Interviewer: What are the two sequences? The target first, a bacterial Ig-like domain-containing protein from Pseudomonas: MTDNVQLKITKVTDLKDNLIEQEGKTSDRTLIVYGEAYRLAEVTIEDDFLPRGKVTTDPAGKWKVTLEELPEGERYFQAEVDGKRSQSWIVYIV
And the starting binder, an 83-residue minibinder: NPNGPPSLADRMLVALFLPVQKHAHRLFRRGQARGDKRAMRRALEELKGFTERILARLRNNAQRALVRGVFERFEAWAREQLQ

Interviewer: Where does the binder sit?

Designer: Helices 1 and 3 of the binder share the work. Helix 1 faces an acidic stretch of the target, D47 and D48, along with E74 and Y76. There, binder K22 pairs with D47 and D48, R26 pairs with E74, and H25 hydrogen-bonds to D48 and packs against F49 and Y76. Helix 3 covers a greasy patch: binder V70, F74 and W77 pack on target F49, V70 and L66 reach L50, and R73 forms a salt bridge with E46 while lying over F49 and P51. Everything here, poses and rankings alike, is computed from predicted structures and judged at the interface; none of it is measured.

Interviewer: The first step makes two substitutions, K22M on helix 1 and F74P on helix 3. What happens?

Designer: The pair is predicted to be very harmful, ranking far worse, so the parent stays. K22 had bridged D47 and D48 and hydrogen-bonded to the backbone of E74; F74 had packed on F49. The model no longer settles on a binding pose, so no new contacts can be read. Methionine has no charge to offer the aspartates, and proline tends to disrupt helices, so either could plausibly be to blame.

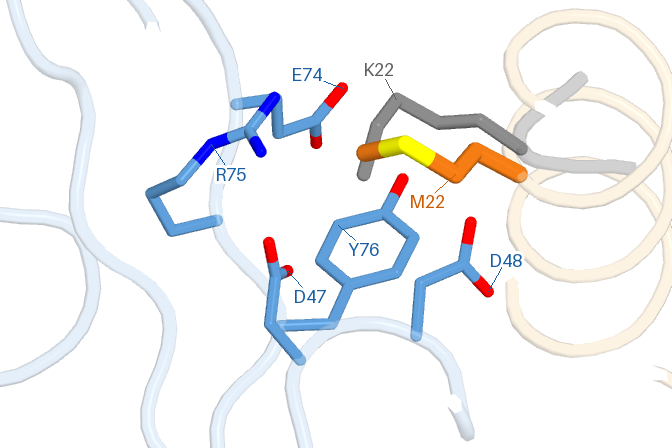
K22M modelled on the earlier pose, with the old side chain in gray, the new one in orange and target residues D47, D48, E74, R75 and Y76 in blue. Each close-up shows one of several predicted models, with close polar atoms joined by dashes; the text follows the consensus of the predictions, so the two can differ.

Interviewer: Next, Q21E and K22R, neighbors on helix 1. Does swapping one positive residue for another matter when an acid arrives beside it?

Designer: Computed binding goes down sharply, and the parent is kept. Q21 had hydrogen-bonded to D48, and K22 held its salt bridges to D47 and D48. The variant has no pose worth trusting. A likely reason is that glutamate brings negative charge towards an already negative part of the target, though this step alone cannot separate the two substitutions.

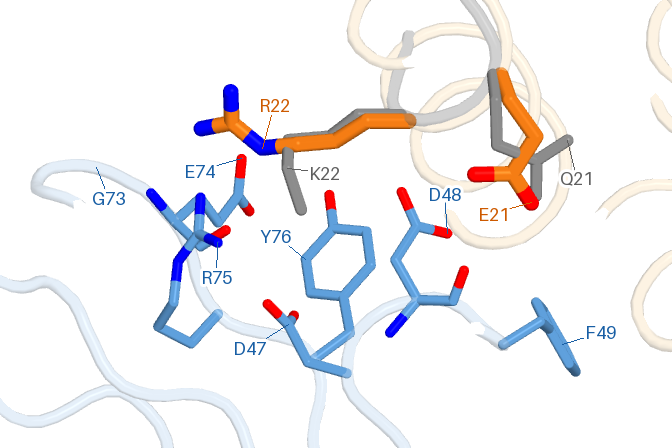
Q21E and K22R modelled on the earlier pose, near target residues D47, D48, F49, G73, E74, R75 and Y76.

Interviewer: The next step is L18V on helix 1 with A76S on helix 3.

Designer: This one ranks better and becomes the new parent. Neither position has a steady target contact before or after, and the one recorded change is a loss: K22 lets go of D47 while keeping D48. The contacts don't explain the gain.

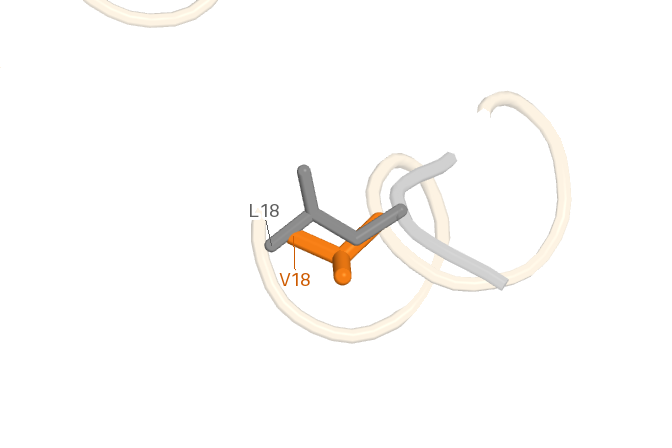
L18V on helix 1, with no target residue close enough to be drawn.

Interviewer: On that parent, Q21N shortens the side chain near D48, and E80N removes a charge near the end of helix 3. Better or worse?

Designer: It ranks worse, so the parent stands. Q21 touches D48 and F49 only lightly, and N21 keeps just a light touch on D48. The binder's own residue 80 meets nothing on the target in either form. Elsewhere, H25 swaps its packing on Y76 for packing on D48, and R29 gains a salt bridge with D48. An extra salt bridge evidently doesn't guarantee a better rank, and the cause stays open.

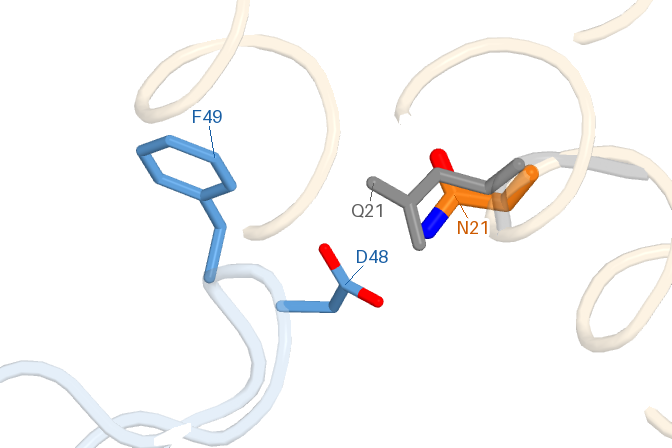
Q21N beside target residues D48 and F49.

Interviewer: Now a large aromatic at the same place, Q21F, together with L66E on helix 3, where leucine meets L50.

Designer: The pair is computed to be roughly neutral, and the parent is retained. F21 packs fully on D48 and F49, where glutamine had only grazed them. E66 still lies against L50, as L66 did, while K22 loses its hydrogen bond to the backbone of E74. The new aromatic contact may be offsetting losses elsewhere, but that is only an inference.

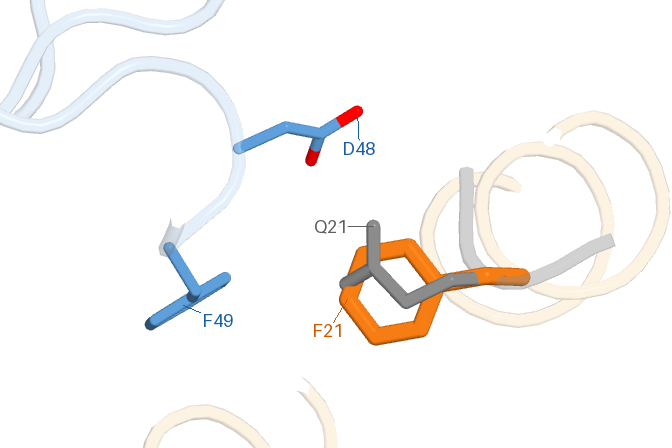
Q21F beside target residues D48 and F49.

Interviewer: Then Q21D, with V70I on helix 3. Isoleucine is only slightly bigger than valine.

Designer: Even so, the combination is predicted to be strongly harmful, and the parent is unchanged. V70 had packed on F49 and L50, and Q21 had lightly touched D48 and F49; now no reliable pose remains. Aspartate facing target D48 is a plausible source of repulsion, but V70I is not cleared.

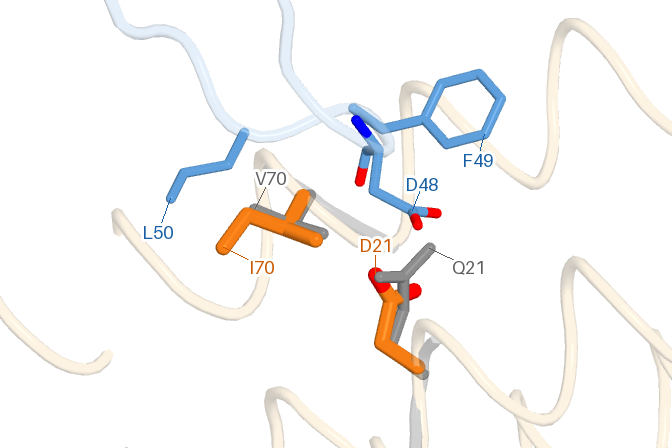
Q21D and V70I modelled on the earlier pose, near target residues D48, F49 and L50.

Interviewer: What about H25V, which gives up a polar ring on helix 1, alongside E80T in the binder?

Designer: No real change in rank, so the parent carries on. H25 had hydrogen-bonded to D48 and packed on F49 and Y76; V25 keeps only the packing on F49. Binder R73 meanwhile packs on E46 and forms a salt bridge with the target's own E80, but gives up its hydrogen bond to the backbone of F49. L66 and V70 also lose some packing. Those gains may balance the losses.

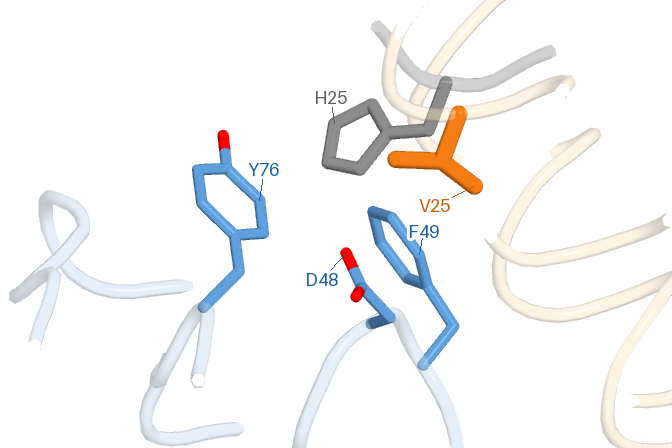
H25V beside target residues D48, F49 and Y76.

Interviewer: Two aromatics next, H25F on helix 1 and R73Y on helix 3.

Designer: Together they rank far worse, and the parent holds. R73 had bridged E46, bonded to the backbone of F49 and packed on F49 and P51. With both substitutions, the predicted binding pose is lost. Tyrosine cannot replace arginine's positive charge opposite E46, which is a reasonable suspicion rather than a proven cause.

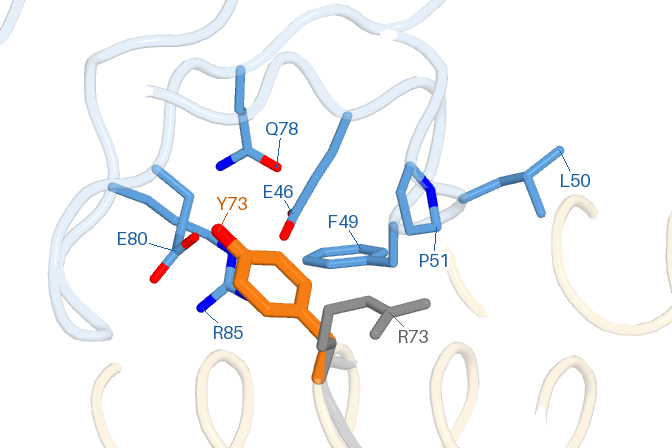
R73Y modelled on the earlier pose, near target residues E46, F49, L50, P51, Q78, E80 and R85.

Interviewer: Does a tyrosine do better at V70? The step is V70Y with Q21H.

Designer: It is predicted to be harmful, though less severely, and is not carried forward. V70 had packed on F49 and L50; Y70 hydrogen-bonds to D48 and packs on it instead, and H21 touches nothing steadily. The whole binder shifts, with K22 losing its salt bridge to D48 and H25 trading D48 for S88. The bulkier, more polar tyrosine probably suits the greasy patch less well than valine.

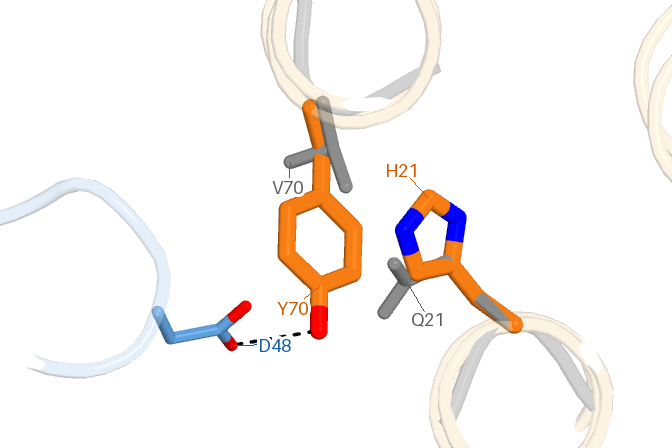
V70Y and Q21H, with the old binder laid onto the new pose, near target residue D48.

Interviewer: N61S and A65E both lie on helix 3. Do they matter?

Designer: They look harmless: the rank is about the same, and the parent is kept. Neither position has a steady target contact in either form, which fits the flat result.

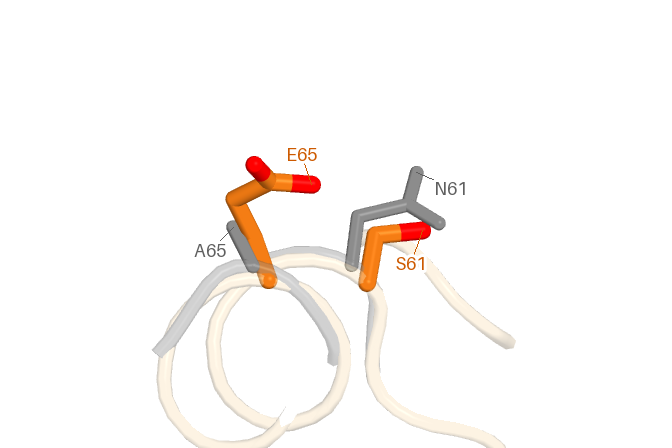
N61S and A65E on helix 3, with no target residue close enough to be drawn.

Interviewer: Leucine now replaces both polar residues, as H25L and R73L.

Designer: Computed binding goes down by a large margin, leaving the parent in place. L25 and L73 each keep packing on F49, but the hydrogen bond from H25 to D48 and the salt bridge from R73 to E46 disappear. The pose shifts, K22 loses D48 and the backbone of E74, and new R29 contacts to D48, Q78 and S88 don't rescue the rank. Grease alone seems a poor substitute for the lost polar contacts.

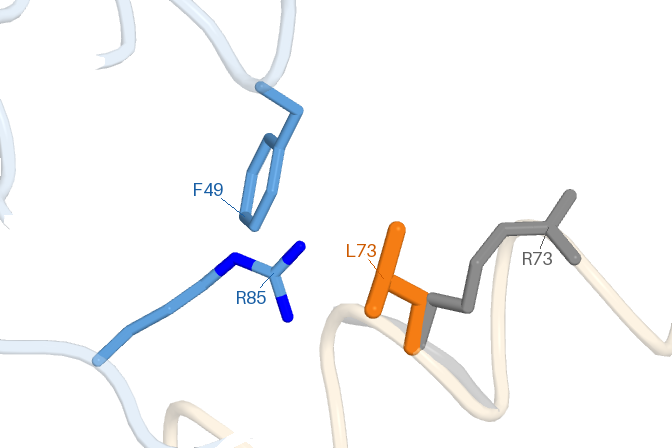
R73L, with the old binder laid onto the new pose, near target residues F49 and R85.

Interviewer: Would a long, flexible side chain serve better? Here R73M comes with Q21I.

Designer: The pair is computed to be very unfavorable, and the parent remains. The model offers no dependable pose to compare with R73's bridge to E46 and its packing on F49 and P51. Methionine has length but no charge, which may be what counts here.

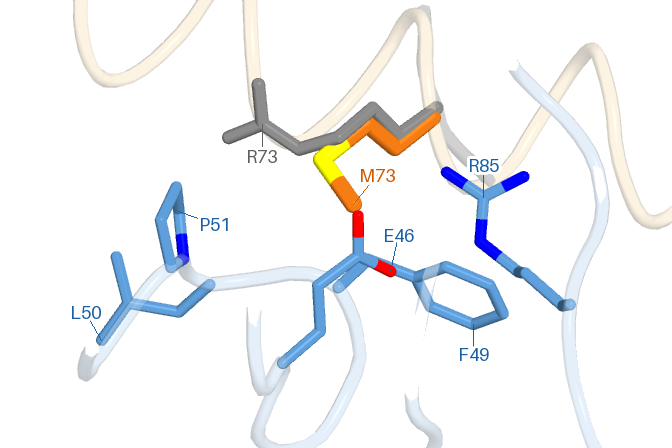
R73M modelled on the earlier pose, near target residues E46, F49, L50, P51 and R85.

Interviewer: Next come H25Y and F74M, one on each helix.

Designer: This ranks far worse, so nothing is carried forward. H25 had contacted D48, F49 and Y76, and F74 had packed on F49. No trustworthy pose survives, and the step cannot say which substitution does the damage.

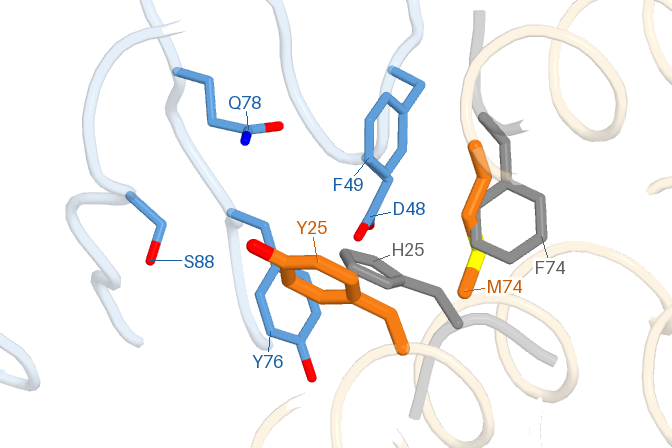
H25Y and F74M near target residues D48, F49, Y76, Q78 and S88.

Interviewer: If F74 wants an aromatic, F74W should be a fair test. It is paired with E80L in the binder.

Designer: The rank drops, though not drastically, and the parent survives. W74 still packs on F49 as F74 did, and L80 meets nothing on the target. The visible loss is H25's hydrogen bond to D48. Tryptophan's greater bulk may disturb the fit, but E80L could contribute too.

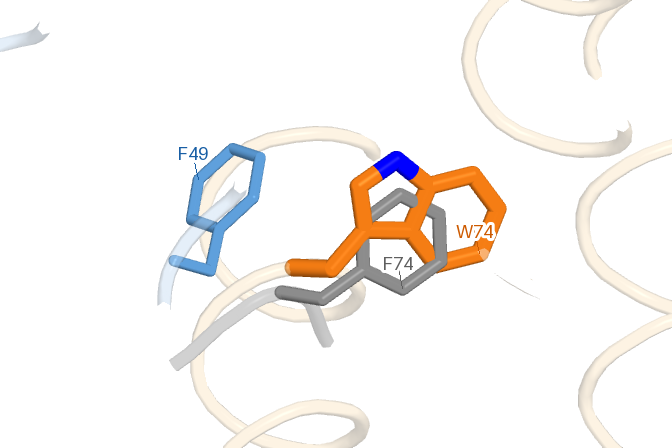
F74W beside target residue F49.

Interviewer: Back to helix 1, with leucine in place of two glutamines: Q21L and Q32L.

Designer: Computed binding goes up, and this becomes the parent. L21 only brushes D48, and residue 32 has no steady target contact in either form. R73 now packs on E46 and gains a salt bridge with the target's E80, while its hydrogen bond to the backbone of F49 and L66's packing on L50 are lost. The extra charge pairing may help, but neither leucine can be credited alone.

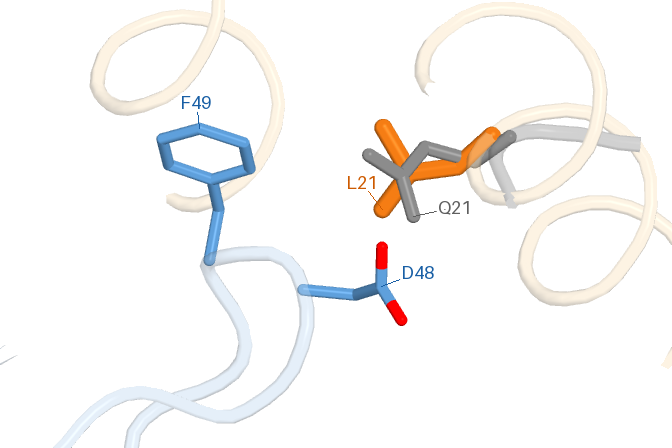
Q21L beside target residues D48 and F49.

Interviewer: On this new parent, H25D and F74Y are tried. Can a negative residue work at position 25?

Designer: The combination is predicted to be severely harmful, and the parent stays. H25's hydrogen bond to D48 and F74's packing on F49 can no longer be traced in a credible pose. Aspartate near target D48 should repel it, although F74Y may share the blame.

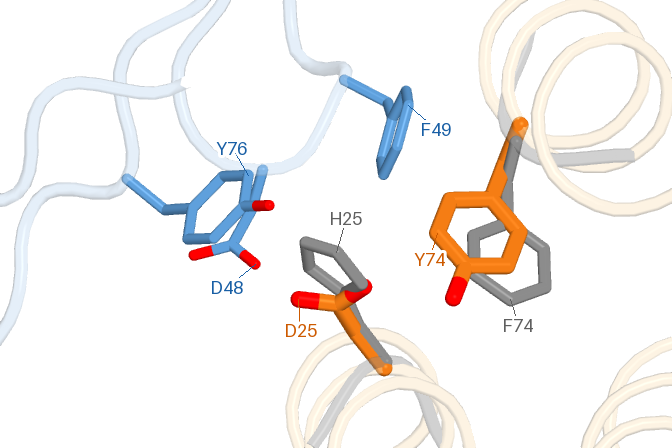
H25D and F74Y modelled on the earlier pose, near target residues D48, F49 and Y76.

Interviewer: Then L21I and K22R, two conservative swaps side by side.

Designer: They rank level with the parent, which is kept. I21 brushes D48 just as L21 did. R22 repeats every contact of K22: packing and a salt bridge at D48, plus a hydrogen bond to the backbone of E74. Both carry a positive charge, which fits the even result.

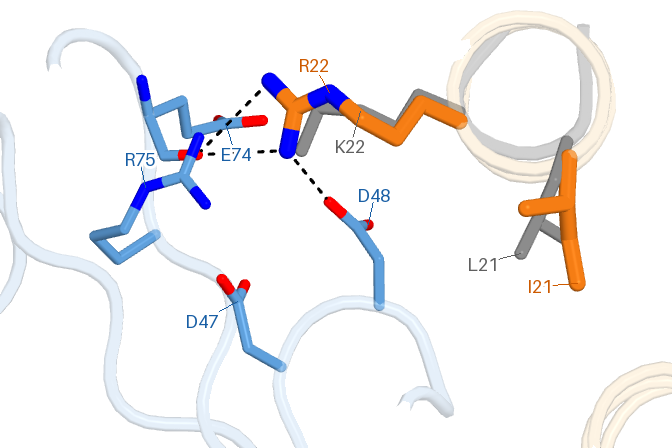
L21I and K22R near target residues D47, D48, E74 and R75.

Interviewer: Which design ends up on top?

Designer: The one carrying L18V, Q21L, Q32L and A76S, predicted to rank far better than the start. Its sequence is: NPNGPPSLADRMLVALFVPVLKHAHRLFRRGLARGDKRAMRRALEELKGFTERILARLRNNAQRALVRGVFERFESWAREQLQ

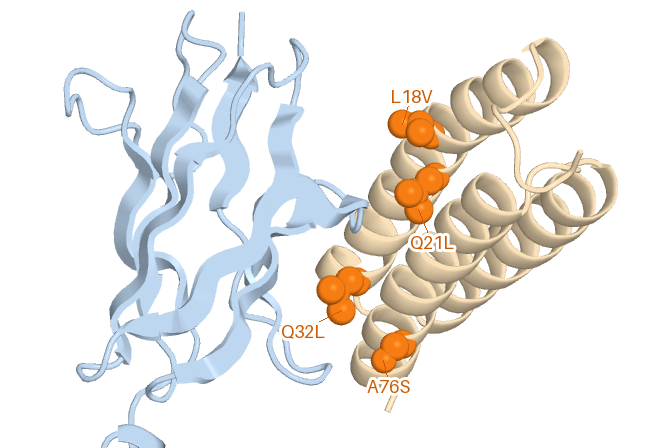
The whole final complex, with the target in pale blue, the binder in pale orange and the side chains that differ from the start as orange spheres.

Interviewer: So what does this target want from a binder?

Designer: The predictions favor positive charge facing the acidic residues. Position 22 suits lysine or arginine opposite D48. R73 should probably stay: tyrosine, leucine and methionine all rank far worse there, always with a partner substitution, and none can pair with E46. R26 and R29, both bridging E74 in the final model, are never varied, so their value is inferred from contacts alone.

Around F49, the favored surface is greasy and closely fitted. V70 and F74 are best left alone, since every replacement tried falls in rank, though never in isolation. W77 packs there too but is untested. Position 66 is more forgiving, as glutamate is tolerated.

At position 21, leucine, isoleucine and phenylalanine each appear in a step that holds or improves the rank, while both acids appear in steps that fall far. H25 is less clear: valine passes, whereas phenylalanine, leucine, tyrosine and aspartate all fail alongside changes at R73 or F74. The main things to avoid are negative charge near D48, loss of the positive charge at 73, and reshaping the patch over F49.